# Side-chain replacements in a nanobody against a DUF1987 protein

The target is a DUF1987 domain-containing protein from Catalimonadaceae.

Target sequence: MEPLQIAATPTSPEVQMNAQKGHFILRGVSDEEDALGFYFPLIQWMDNYVQHSQDHTTLDIQLKYFNTASAKALFEIVKRMGVLHKSGKNIEVNWFYDAEDPVLKEDIEQFADLTDVPINVTSGAQLS

Starting nanobody, numbered sequentially along the chain: QVQLQESGGGLVQAGGSLRLSCTASGRTDEISLTGWFRQAPGKDREFVAAITRSDGITDNAGSVKGRFTISRDNAKNTVYLQMNSLKPEDTAVYYCAAVPSYISDEPEPNMYWGQGTQVTVSS

The two are predicted to dock like this:
Amino acid sequence: MEPLQIAATPTSPEVQMNAQKGHFILRGVSDEEDALGFYFPLIQWMDNYVQHSQDHTTLDIQLKYFNTASAKALFEIVKRMGVLHKSGKNIEVNWFYDAEDPVLKEDIEQFADLTDVPINVTSGAQLS
Amino acid sequence: QVQLQESGGGLVQAGGSLRLSCTASGRTDEISLTGWFRQAPGKDREFVAAITRSDGITDNAGSVKGRFTISRDNAKNTVYLQMNSLKPEDTAVYYCAAVPSYISDEPEPNMYWGQGTQVTVSS
């Protein structure tokens, strides 16, 4: 699979999707009016990846903000991590949030509950 | 458990219009969002437009913005793509895709695709 890389803008996140390493990064702000078009290719990319995944897959999310359309798409991405988890693969989902935004924390917790995917939630931002 | 059938493709002259339909069957009340993609010969499949089932939020690719309009009729389990001011560059096989709202307990893709409908725009 070819890697997927997208540079960040003020309203759309940086994306790094590396199938060979099994490492995915979403970083920045997700506030586009056309967020579905931004994320639909990522959802498709994830569906292809889960068929030929690595034994260990890491998803790192550092979004300072995400709108309602982005939330629906992010839910689908986390569900794909859940597919790997249920199939017996090793997964890690790390979600970094701004400690000054408690609404964001509640949204992340809802993702974990609805997907049944274990999510490591950490305040502050550090992506290695 | 969702089957998608596209229709409405065909041959049209530049500047003309077509309306594509994507009708879903099976567990259609569980579709979260539906999109249109297209693939021209020798090119990668590219995003065209998408719409959410529940609240009708829409999105269009920049190359078709202002010319294409996506809409839905939930009672008919149908999503439409109205294509106006068609250009030869719009020539492609157009695919409908759907993402269900439920989580599968089995390790399988959750995204469904139609078989495609050909759109040919002559100059």
């Amino acid at each position: 699979m070819e890697p997927l890389q997208i540079a960040a803008t003020p309203t759309s996140p940086e994306v790094q999707m590396n199938a060979q390493k099994g490492h995915f990064i979403l970083r920045g702000v997700s506030d586009e009016e056309d967020a579905l078009g931004f994320y639909f290719p990522l959802i498709q990319w994830m569906d292809n990846y889960v068929q030929h995944s690595q034994d260990h897959t890491t998803l790192d999310i550092q979004l300072k903000y995400f709108n309602t359309a982005s939330a629906k798409a992010l839910f689908e991405i986390v569900k794909r991590m859940g597919v790997l988890h249920k199939s017996g693969k090793n997964i890690e989902v790390n979600w970094f949030y701004d400690a000054e935004d408690p609404v964001l924390k509640e949204d992340i917790e809802q993702f974990a509950d609805l997907t049944d995917v274990p999510i490591n939630v950490t305040s502050g931002a550090q992506l290695s | 458990q969702v089957q998608l059938q596209e229709s409405g493709g065909g041959l049209v002259q530049a500047g003309g219009s077509l309306r594509l339909s994507c009708t879903a069957s099976g567990r259609t009340d569980e579709i979260s969002l539906t999109g249109w993609f297209r693939q021209a010969p020798g090119k990668d499949r590219e995003f065209v437009a998408a719409i959410t089932r529940s609240d009708g939020i829409t999105d269009n690719a920049g190359s078709v913005k202002g010319r294409f309009t996506i809409s839905r009729d939930n009672a008919k389990n149908t999503v439409y793509l109205q294509m106006n001011s068609l250009k030869p560059e719009d020539t492609a096989v157009y695919y409908c895709a759907a993402v269900p709202s439920y989580i599968s307990d089995e390790p399988e893709p959750n995204m469904y695709w139609g078989q495609g409908t050909q759109v040919t725009v002559s100059s």

All structures and binding effects described here are computational predictions, not experimental measurements.

## CDR1 and CDR2

If L33F in the binder's CDR1 is tested, it should come out far ahead of the starting nanobody. With Leu33, the model finds no reliable way to dock the binder. Phe33, by contrast, rests against the target's Leu36, Phe40, Ile43 and Ala73, and its broad ring probably anchors the binder on this hydrophobic patch. The mutant becomes the template, the best design so far, on which further replacements are made.

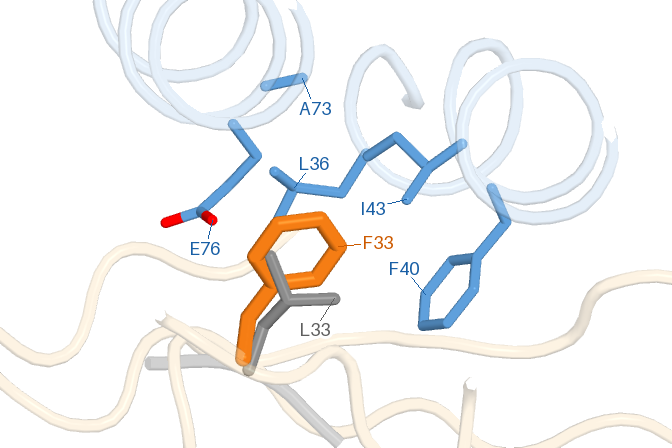
L33F near the target's Leu36, Phe40, Ile43 and Ala73, with the old side chain gray, the new one orange and target residues blue. Throughout, dashed lines are the polar contacts of just the one model drawn; the text goes by what most predictions agree on, which may be fewer bonds.

Next to the template, the CDR2 mutant D59Y is predicted to bind far worse. The binder's Asp59 lies against the target's Asp34 and Leu36 and hydrogen-bonds to the backbone of Ala35 and Leu36. With tyrosine, the docking becomes uncertain. A compact carboxylate is well suited to accepting bonds from backbone NH groups, an arrangement that a bulky ring probably cannot reproduce.

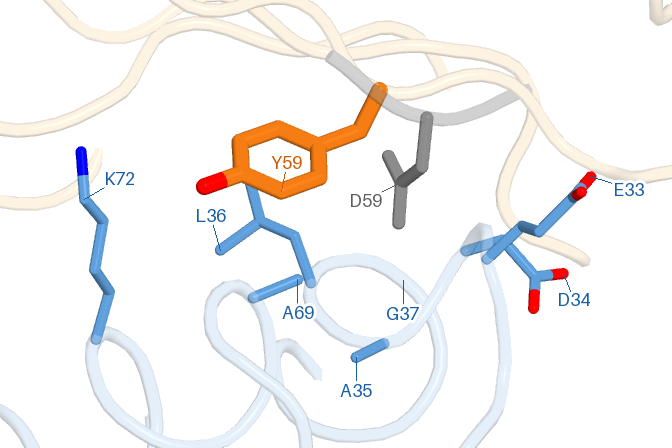
D59Y beside the target's Asp34, Ala35 and Leu36.

Introduced into CDR2, D55Y gives a computed affinity that is severely compromised. The binder's Asp55 forms a salt bridge with the target's Lys72, whereas the mutant has no convincing bound position. Losing the negative charge is a likely cause, so the template keeps Asp55.

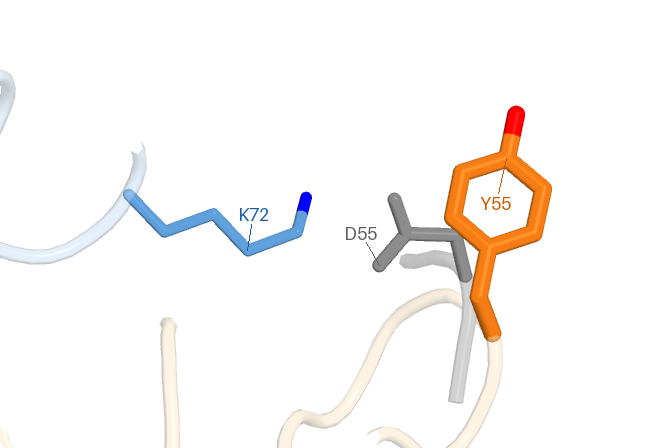
D55Y with the target's Lys72.

## The CDR1 and CDR3 contact surface

If F33I and the CDR3 replacement S101A are tested together, they should fall behind the template. The binder's Ile33 still meets the target's Leu36 and Phe40 but does not reach Ile43 or Ala73, and its neighbor Ser32 stops packing against the target's Glu76. Ala101 makes a backbone hydrogen bond to the target's Lys79, which serine only grazed. Poorer coverage of the hydrophobic patch is a plausible cause, although this pair alone cannot separate the two effects.

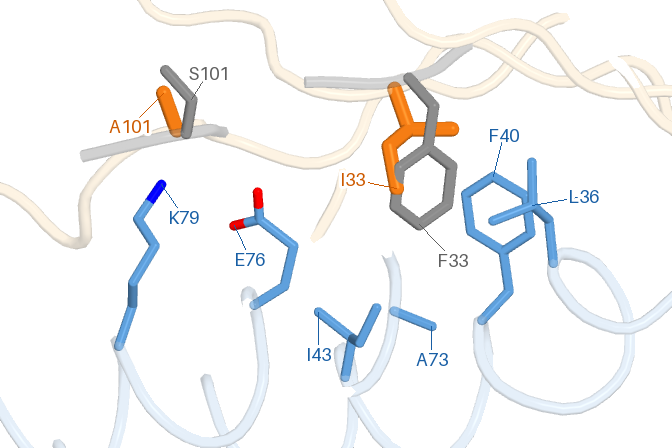
F33I and S101A with the target's Leu36, Phe40, Ile43, Ala73, Glu76 and Lys79.

Compared with the template, the CDR3 mutant V99I is expected to bind less well. Valine and isoleucine both contact the target's Phe40 and Ile43, but the binder's framework residue Phe47 loses its hold on Phe40. The extra methylene may disturb an already snug fit.

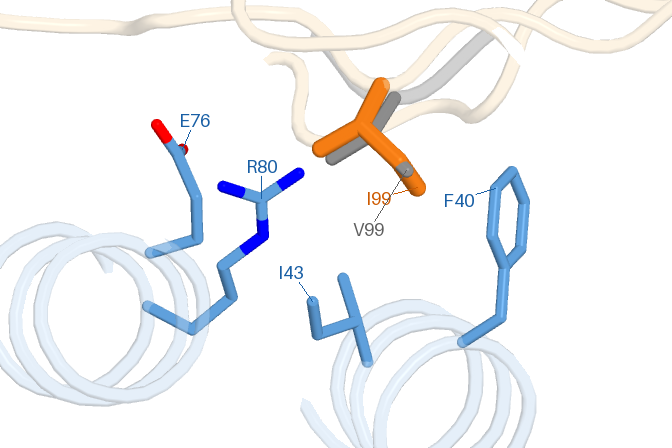
V99I near the target's Phe40 and Ile43.

Placed in CDR1, S32K sharply lowers the predicted affinity. The binder's Ser32 sits against the target's Glu76 and hydrogen-bonds to it. Lysine could in principle pair with that glutamate, yet no dependable complex emerges. The site may have room only for a short polar side chain, and the target's nearby Lys79 could also repel a positive charge.

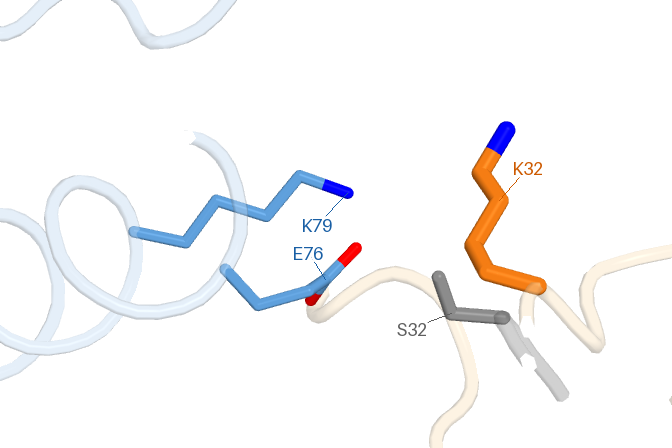
S32K with the target's Glu76 and Lys79.

If S101A is tested alone, it should come out level with the template. The binder's Ser101 only brushes the target's Glu76 and Lys79, so its hydroxyl appears dispensable, and the backbone hydrogen bond from Ala101 to Lys79 brings no net benefit. This points to F33I as the source of the earlier pair's decline. The template retains serine.

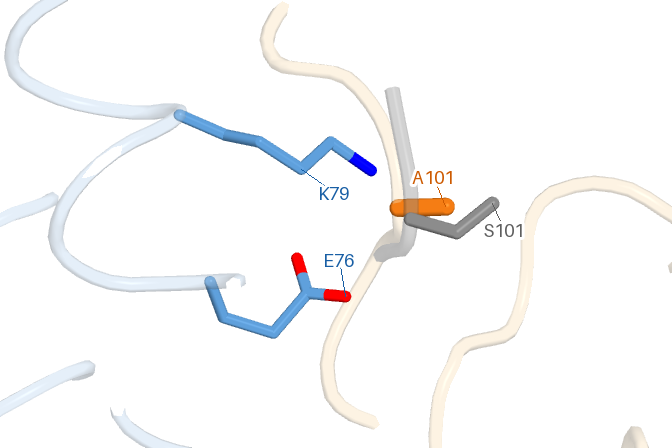
S101A with the target's Glu76 and Lys79.

Relative to the template, S101H is predicted to bind worse. The binder's His101 packs against the target's Lys79 and hydrogen-bonds to it, while Pro109 gains contact with the target's Arg80 and Val83, and Met111 a backbone bond to its Asp47. However, the binder's Tyr102 lets go of Asp47 and Arg80, and its Ile57 leaves the target's Ala69. The larger ring seems to rearrange the interface at a net cost.

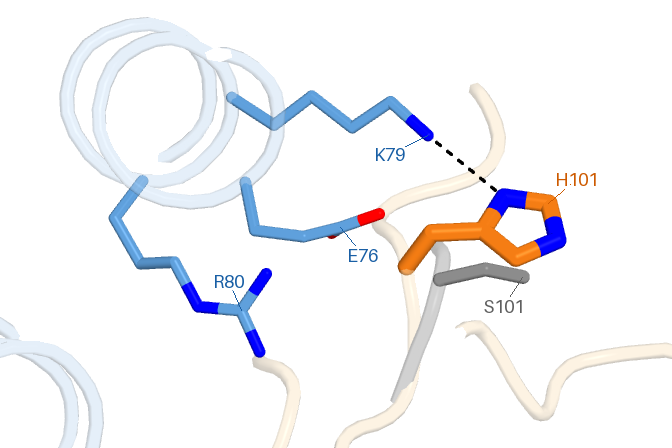
S101H with the target's Glu76, Lys79 and Arg80.

## CDR2 and the target's Lys72

Introduced into the binder, D55E leaves the modelled affinity about the same. Glu55 preserves the salt bridge to the target's Lys72 and also packs against that lysine. Side-chain length apparently has some latitude here if the charge remains. With nothing gained, Asp55 stays.

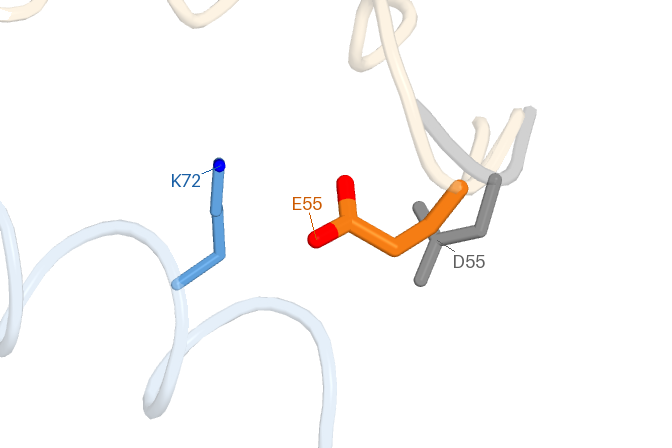
D55E with the target's Lys72.

If I57A is tested, it should land far behind the template. The binder's Ile57 covers the target's Thr68, Ala69 and Lys72, and with alanine the model cannot place the binder with confidence. Even polar residues such as threonine and lysine offer hydrocarbon surface, which a lone methyl group is probably too short to cover.

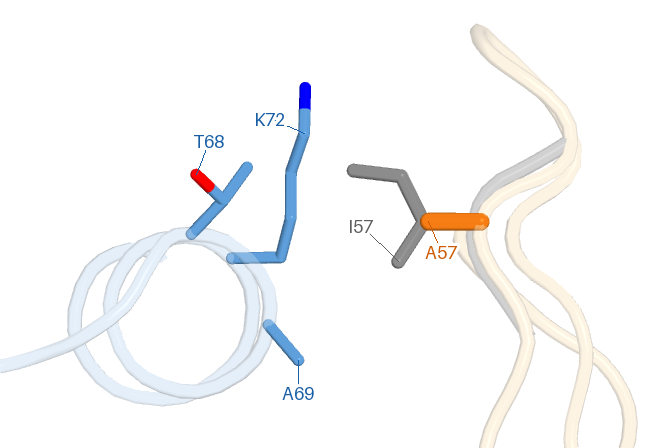
I57A, with the mutant laid onto the template's pose, beside the target's Thr68, Ala69 and Lys72.

Next to the template, D55I is expected to bind much more weakly. The binder's Ile55 makes only glancing contact with the target's Lys72, and the salt bridge is gone. Aspartate and glutamate perform alike while tyrosine and isoleucine both fall far short, which suggests that this position needs a negative charge.

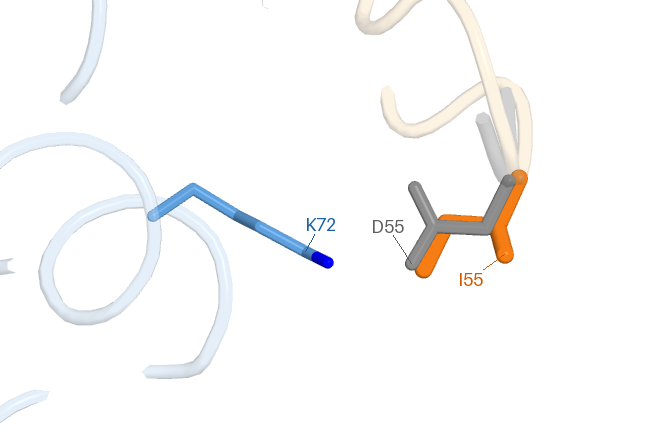
D55I with the target's Lys72.

## Around the target's Phe40, Asp47 and Arg80

Placed in CDR1, T34W reduces the computed affinity. Like the threonine it replaces, the binder's Trp34 hardly reaches the target's Phe40, so the added bulk buys no packing. Meanwhile, the binder's Tyr102 loses its hydrogen bond to the target's Asp47, hinting at an indirect disturbance of CDR3.

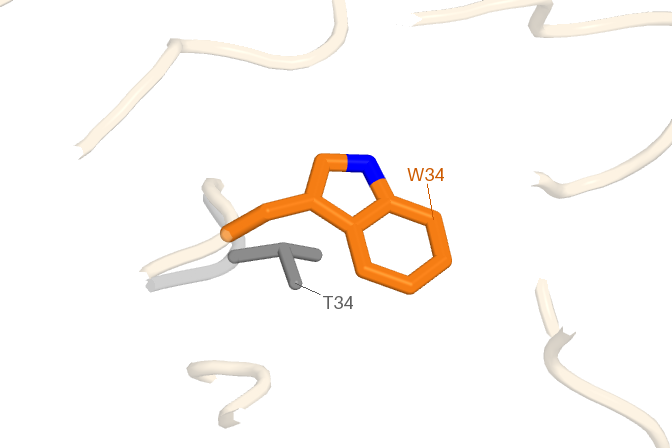
T34W, with no target residue close enough to be drawn.

If M111T in CDR3 is tested, it should come out ahead of the template. The binder's Met111 contacts the target's Phe40, Ile43 and Gln44, and threonine keeps Phe40 and Gln44. The binder's Ala97 and framework Trp113 now pack against Phe40, while its Phe47 moves off that ring. A shorter side chain may let these neighbors settle closer to the target. This mutant becomes the template.

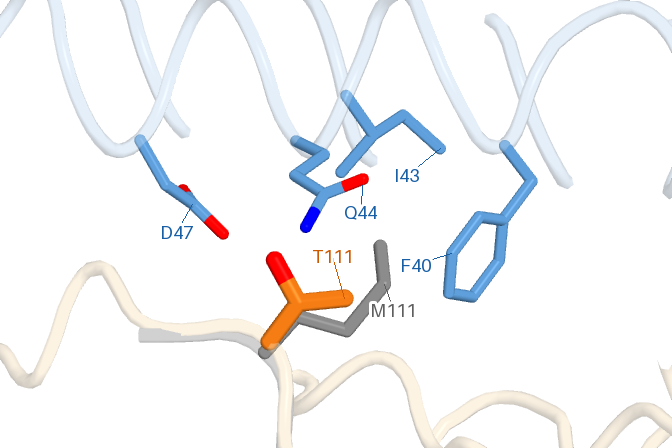
M111T with the target's Phe40, Ile43, Gln44 and Asp47.

Against this template, the CDR3 double mutant P100S with N110G is predicted to bind better. The binder's Ser100 keeps the backbone hydrogen bond that proline made to the target's Arg80. Where Asn110 only skimmed the target's Asp47, Gly110 bonds through its backbone to both Asp47 and Arg80. The binder's Thr111 adds a backbone bond to Asp47 and packing on Ile43, and its Val99 reaches the target's Glu76, although its Ser101 loses a hydrogen bond to Lys79.

Removing proline's constraint and introducing glycine may together help the loop bring its backbone up to these charged residues. Neither replacement can be credited alone, and both enter the template.

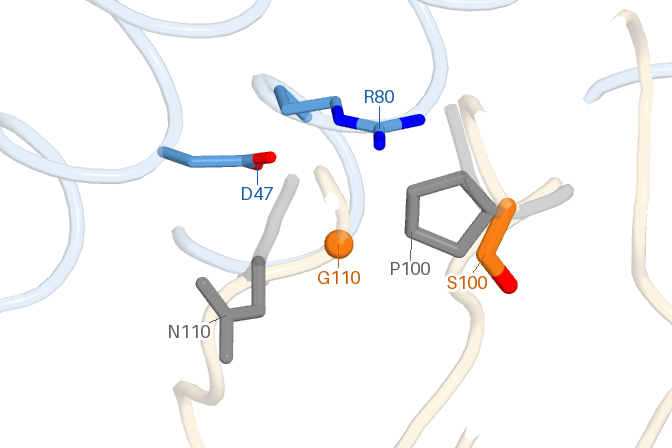
N110G and P100S with the target's Asp47 and Arg80.

Introduced together into CDR3, A98Y and V99Y give a predicted affinity that is badly compromised. In the template, Ala98 lies at the fringe of the target's Phe40, and Val99 nestles against the target's Phe40, Ile43 and Glu76. The mutant yields no trustworthy docking. Crowding is a reasonable explanation, consistent with V99I, although either tyrosine or both could be responsible.

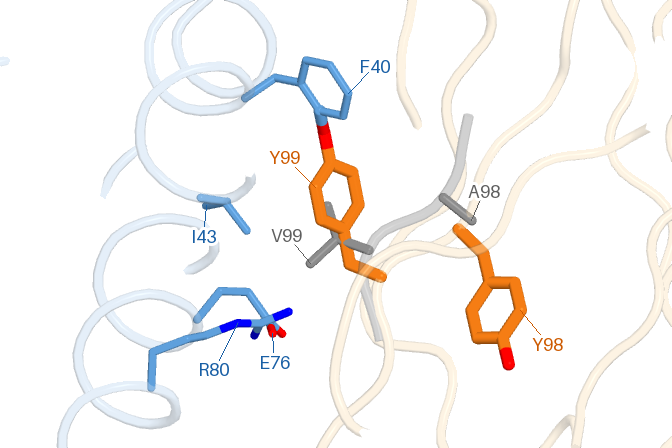
V99Y and A98Y with the target's Phe40, Ile43, Glu76 and Arg80.

## CDR3 and the target's Arg80 and Val83

If Y102Q is tested, it should finish about even with the template. Both side chains make only marginal contact with the target's Lys79, Arg80 and Val83, and the binder's Ser101 regains its hydrogen bond to Lys79 without a clear benefit. The aromatic ring seems to contribute little in this version of the loop. The template is unchanged.

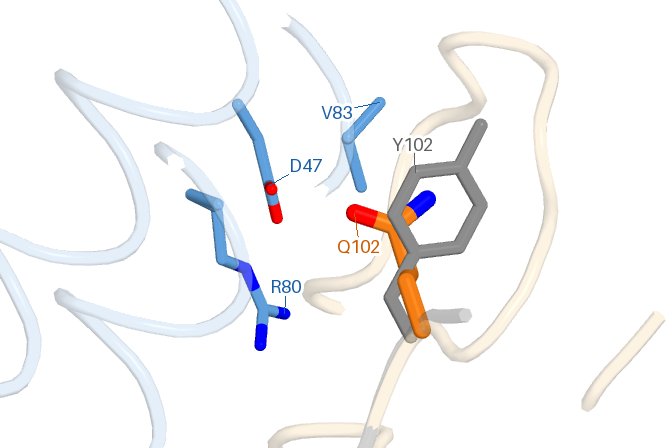
Y102Q with the target's Asp47, Arg80 and Val83.

Next to the template, S100G is expected to bind about equally well. The binder's residue 100 bonds to the target's Arg80 through its backbone, which glycine can do too. The binder's Gly110 loses its own bond to Arg80, apparently at little cost. Ser100 is retained.

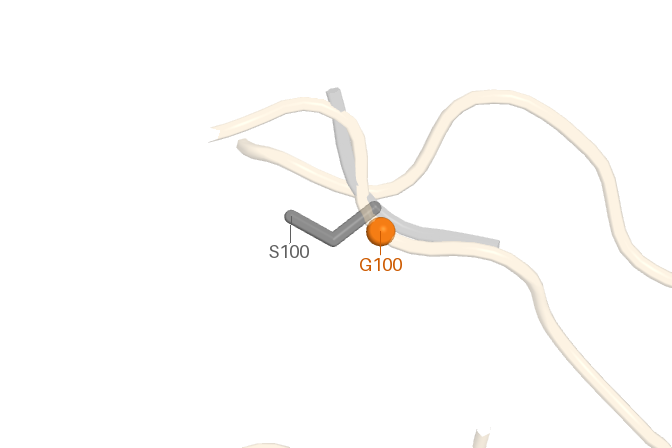
S100G, with no target residue near enough to be drawn.

Introduced into CDR3 as a pair, P107I and G110E weaken the modelled affinity. The binder's Pro107 rests on the target's Val50, whereas Ile107 meets the target's Val83 instead. Glu110 loses glycine's backbone bonds to the target's Asp47 and Arg80. The binder's Ser101 bonds to Lys79 again, but its Trp113 loses a hydrogen bond to the target's Gln44. A change in loop shape or repulsion between Glu110 and Asp47 could each contribute, and the pair is not kept.

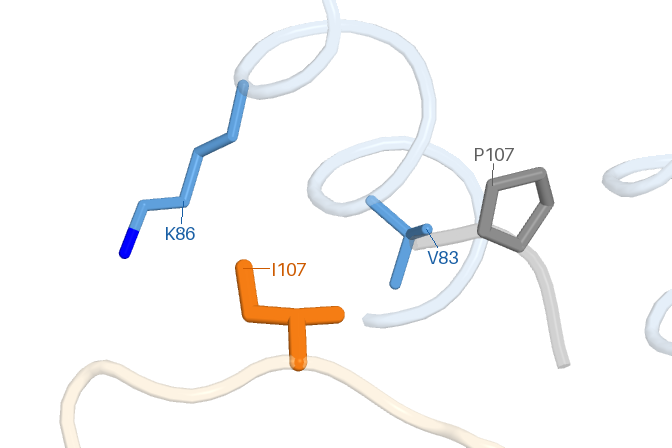
P107I, with the old binder laid onto the new pose, near the target's Val83 and Lys86.

## What this target wants from a binder

The best design carries L33F, P100S, N110G and M111T. It has a confidently modelled interface and is predicted to bind far better than the starting nanobody.

Final sequence: QVQLQESGGGLVQAGGSLRLSCTASGRTDEISFTGWFRQAPGKDREFVAAITRSDGITDNAGSVKGRFTISRDNAKNTVYLQMNSLKPEDTAVYYCAAVSSYISDEPEPGTYWGQGTQVTVSS

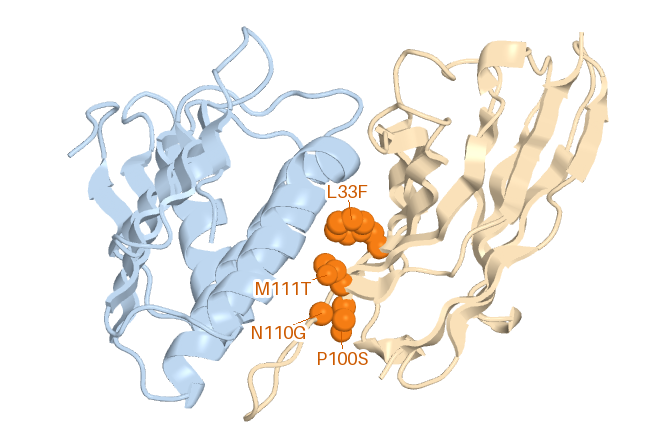
The whole final complex, with the target pale blue, the binder pale orange and side chains that differ from the start shown as orange spheres.

The predictions favor close coverage of the target's helical patch at Leu36, Phe40 and Ile43. The binder does best with a phenylalanine ring at position 33 and compact side chains in CDR3, namely Val99 and Thr111. Its Ala97 and framework residues Phe37 and Trp113 complete the packing around Phe40.

Around that patch, the models favor specific partners. CDR2 needs an acidic residue at 55 for the target's Lys72, hydrophobic bulk at 57 over the target's Thr68 and Ala69, and aspartate at 59 for the backbone of the target's Ala35 and Leu36. In CDR1, the small polar Ser32 suits the target's Glu76. CDR3 engages the target's Asp47 and Arg80 through its backbone, with Gly110 present in the favored loop, while the binder's positions 100, 101 and 102 tolerate glycine, alanine and glutamine, respectively.

The predictions argue against removing the binder's charge at 55, shrinking its side chains at 33 or 57, and adding bulk at 32, 34, 59, 99 or 101. On this surface, a larger side chain is favored only where it reaches more of the target without displacing its neighbors.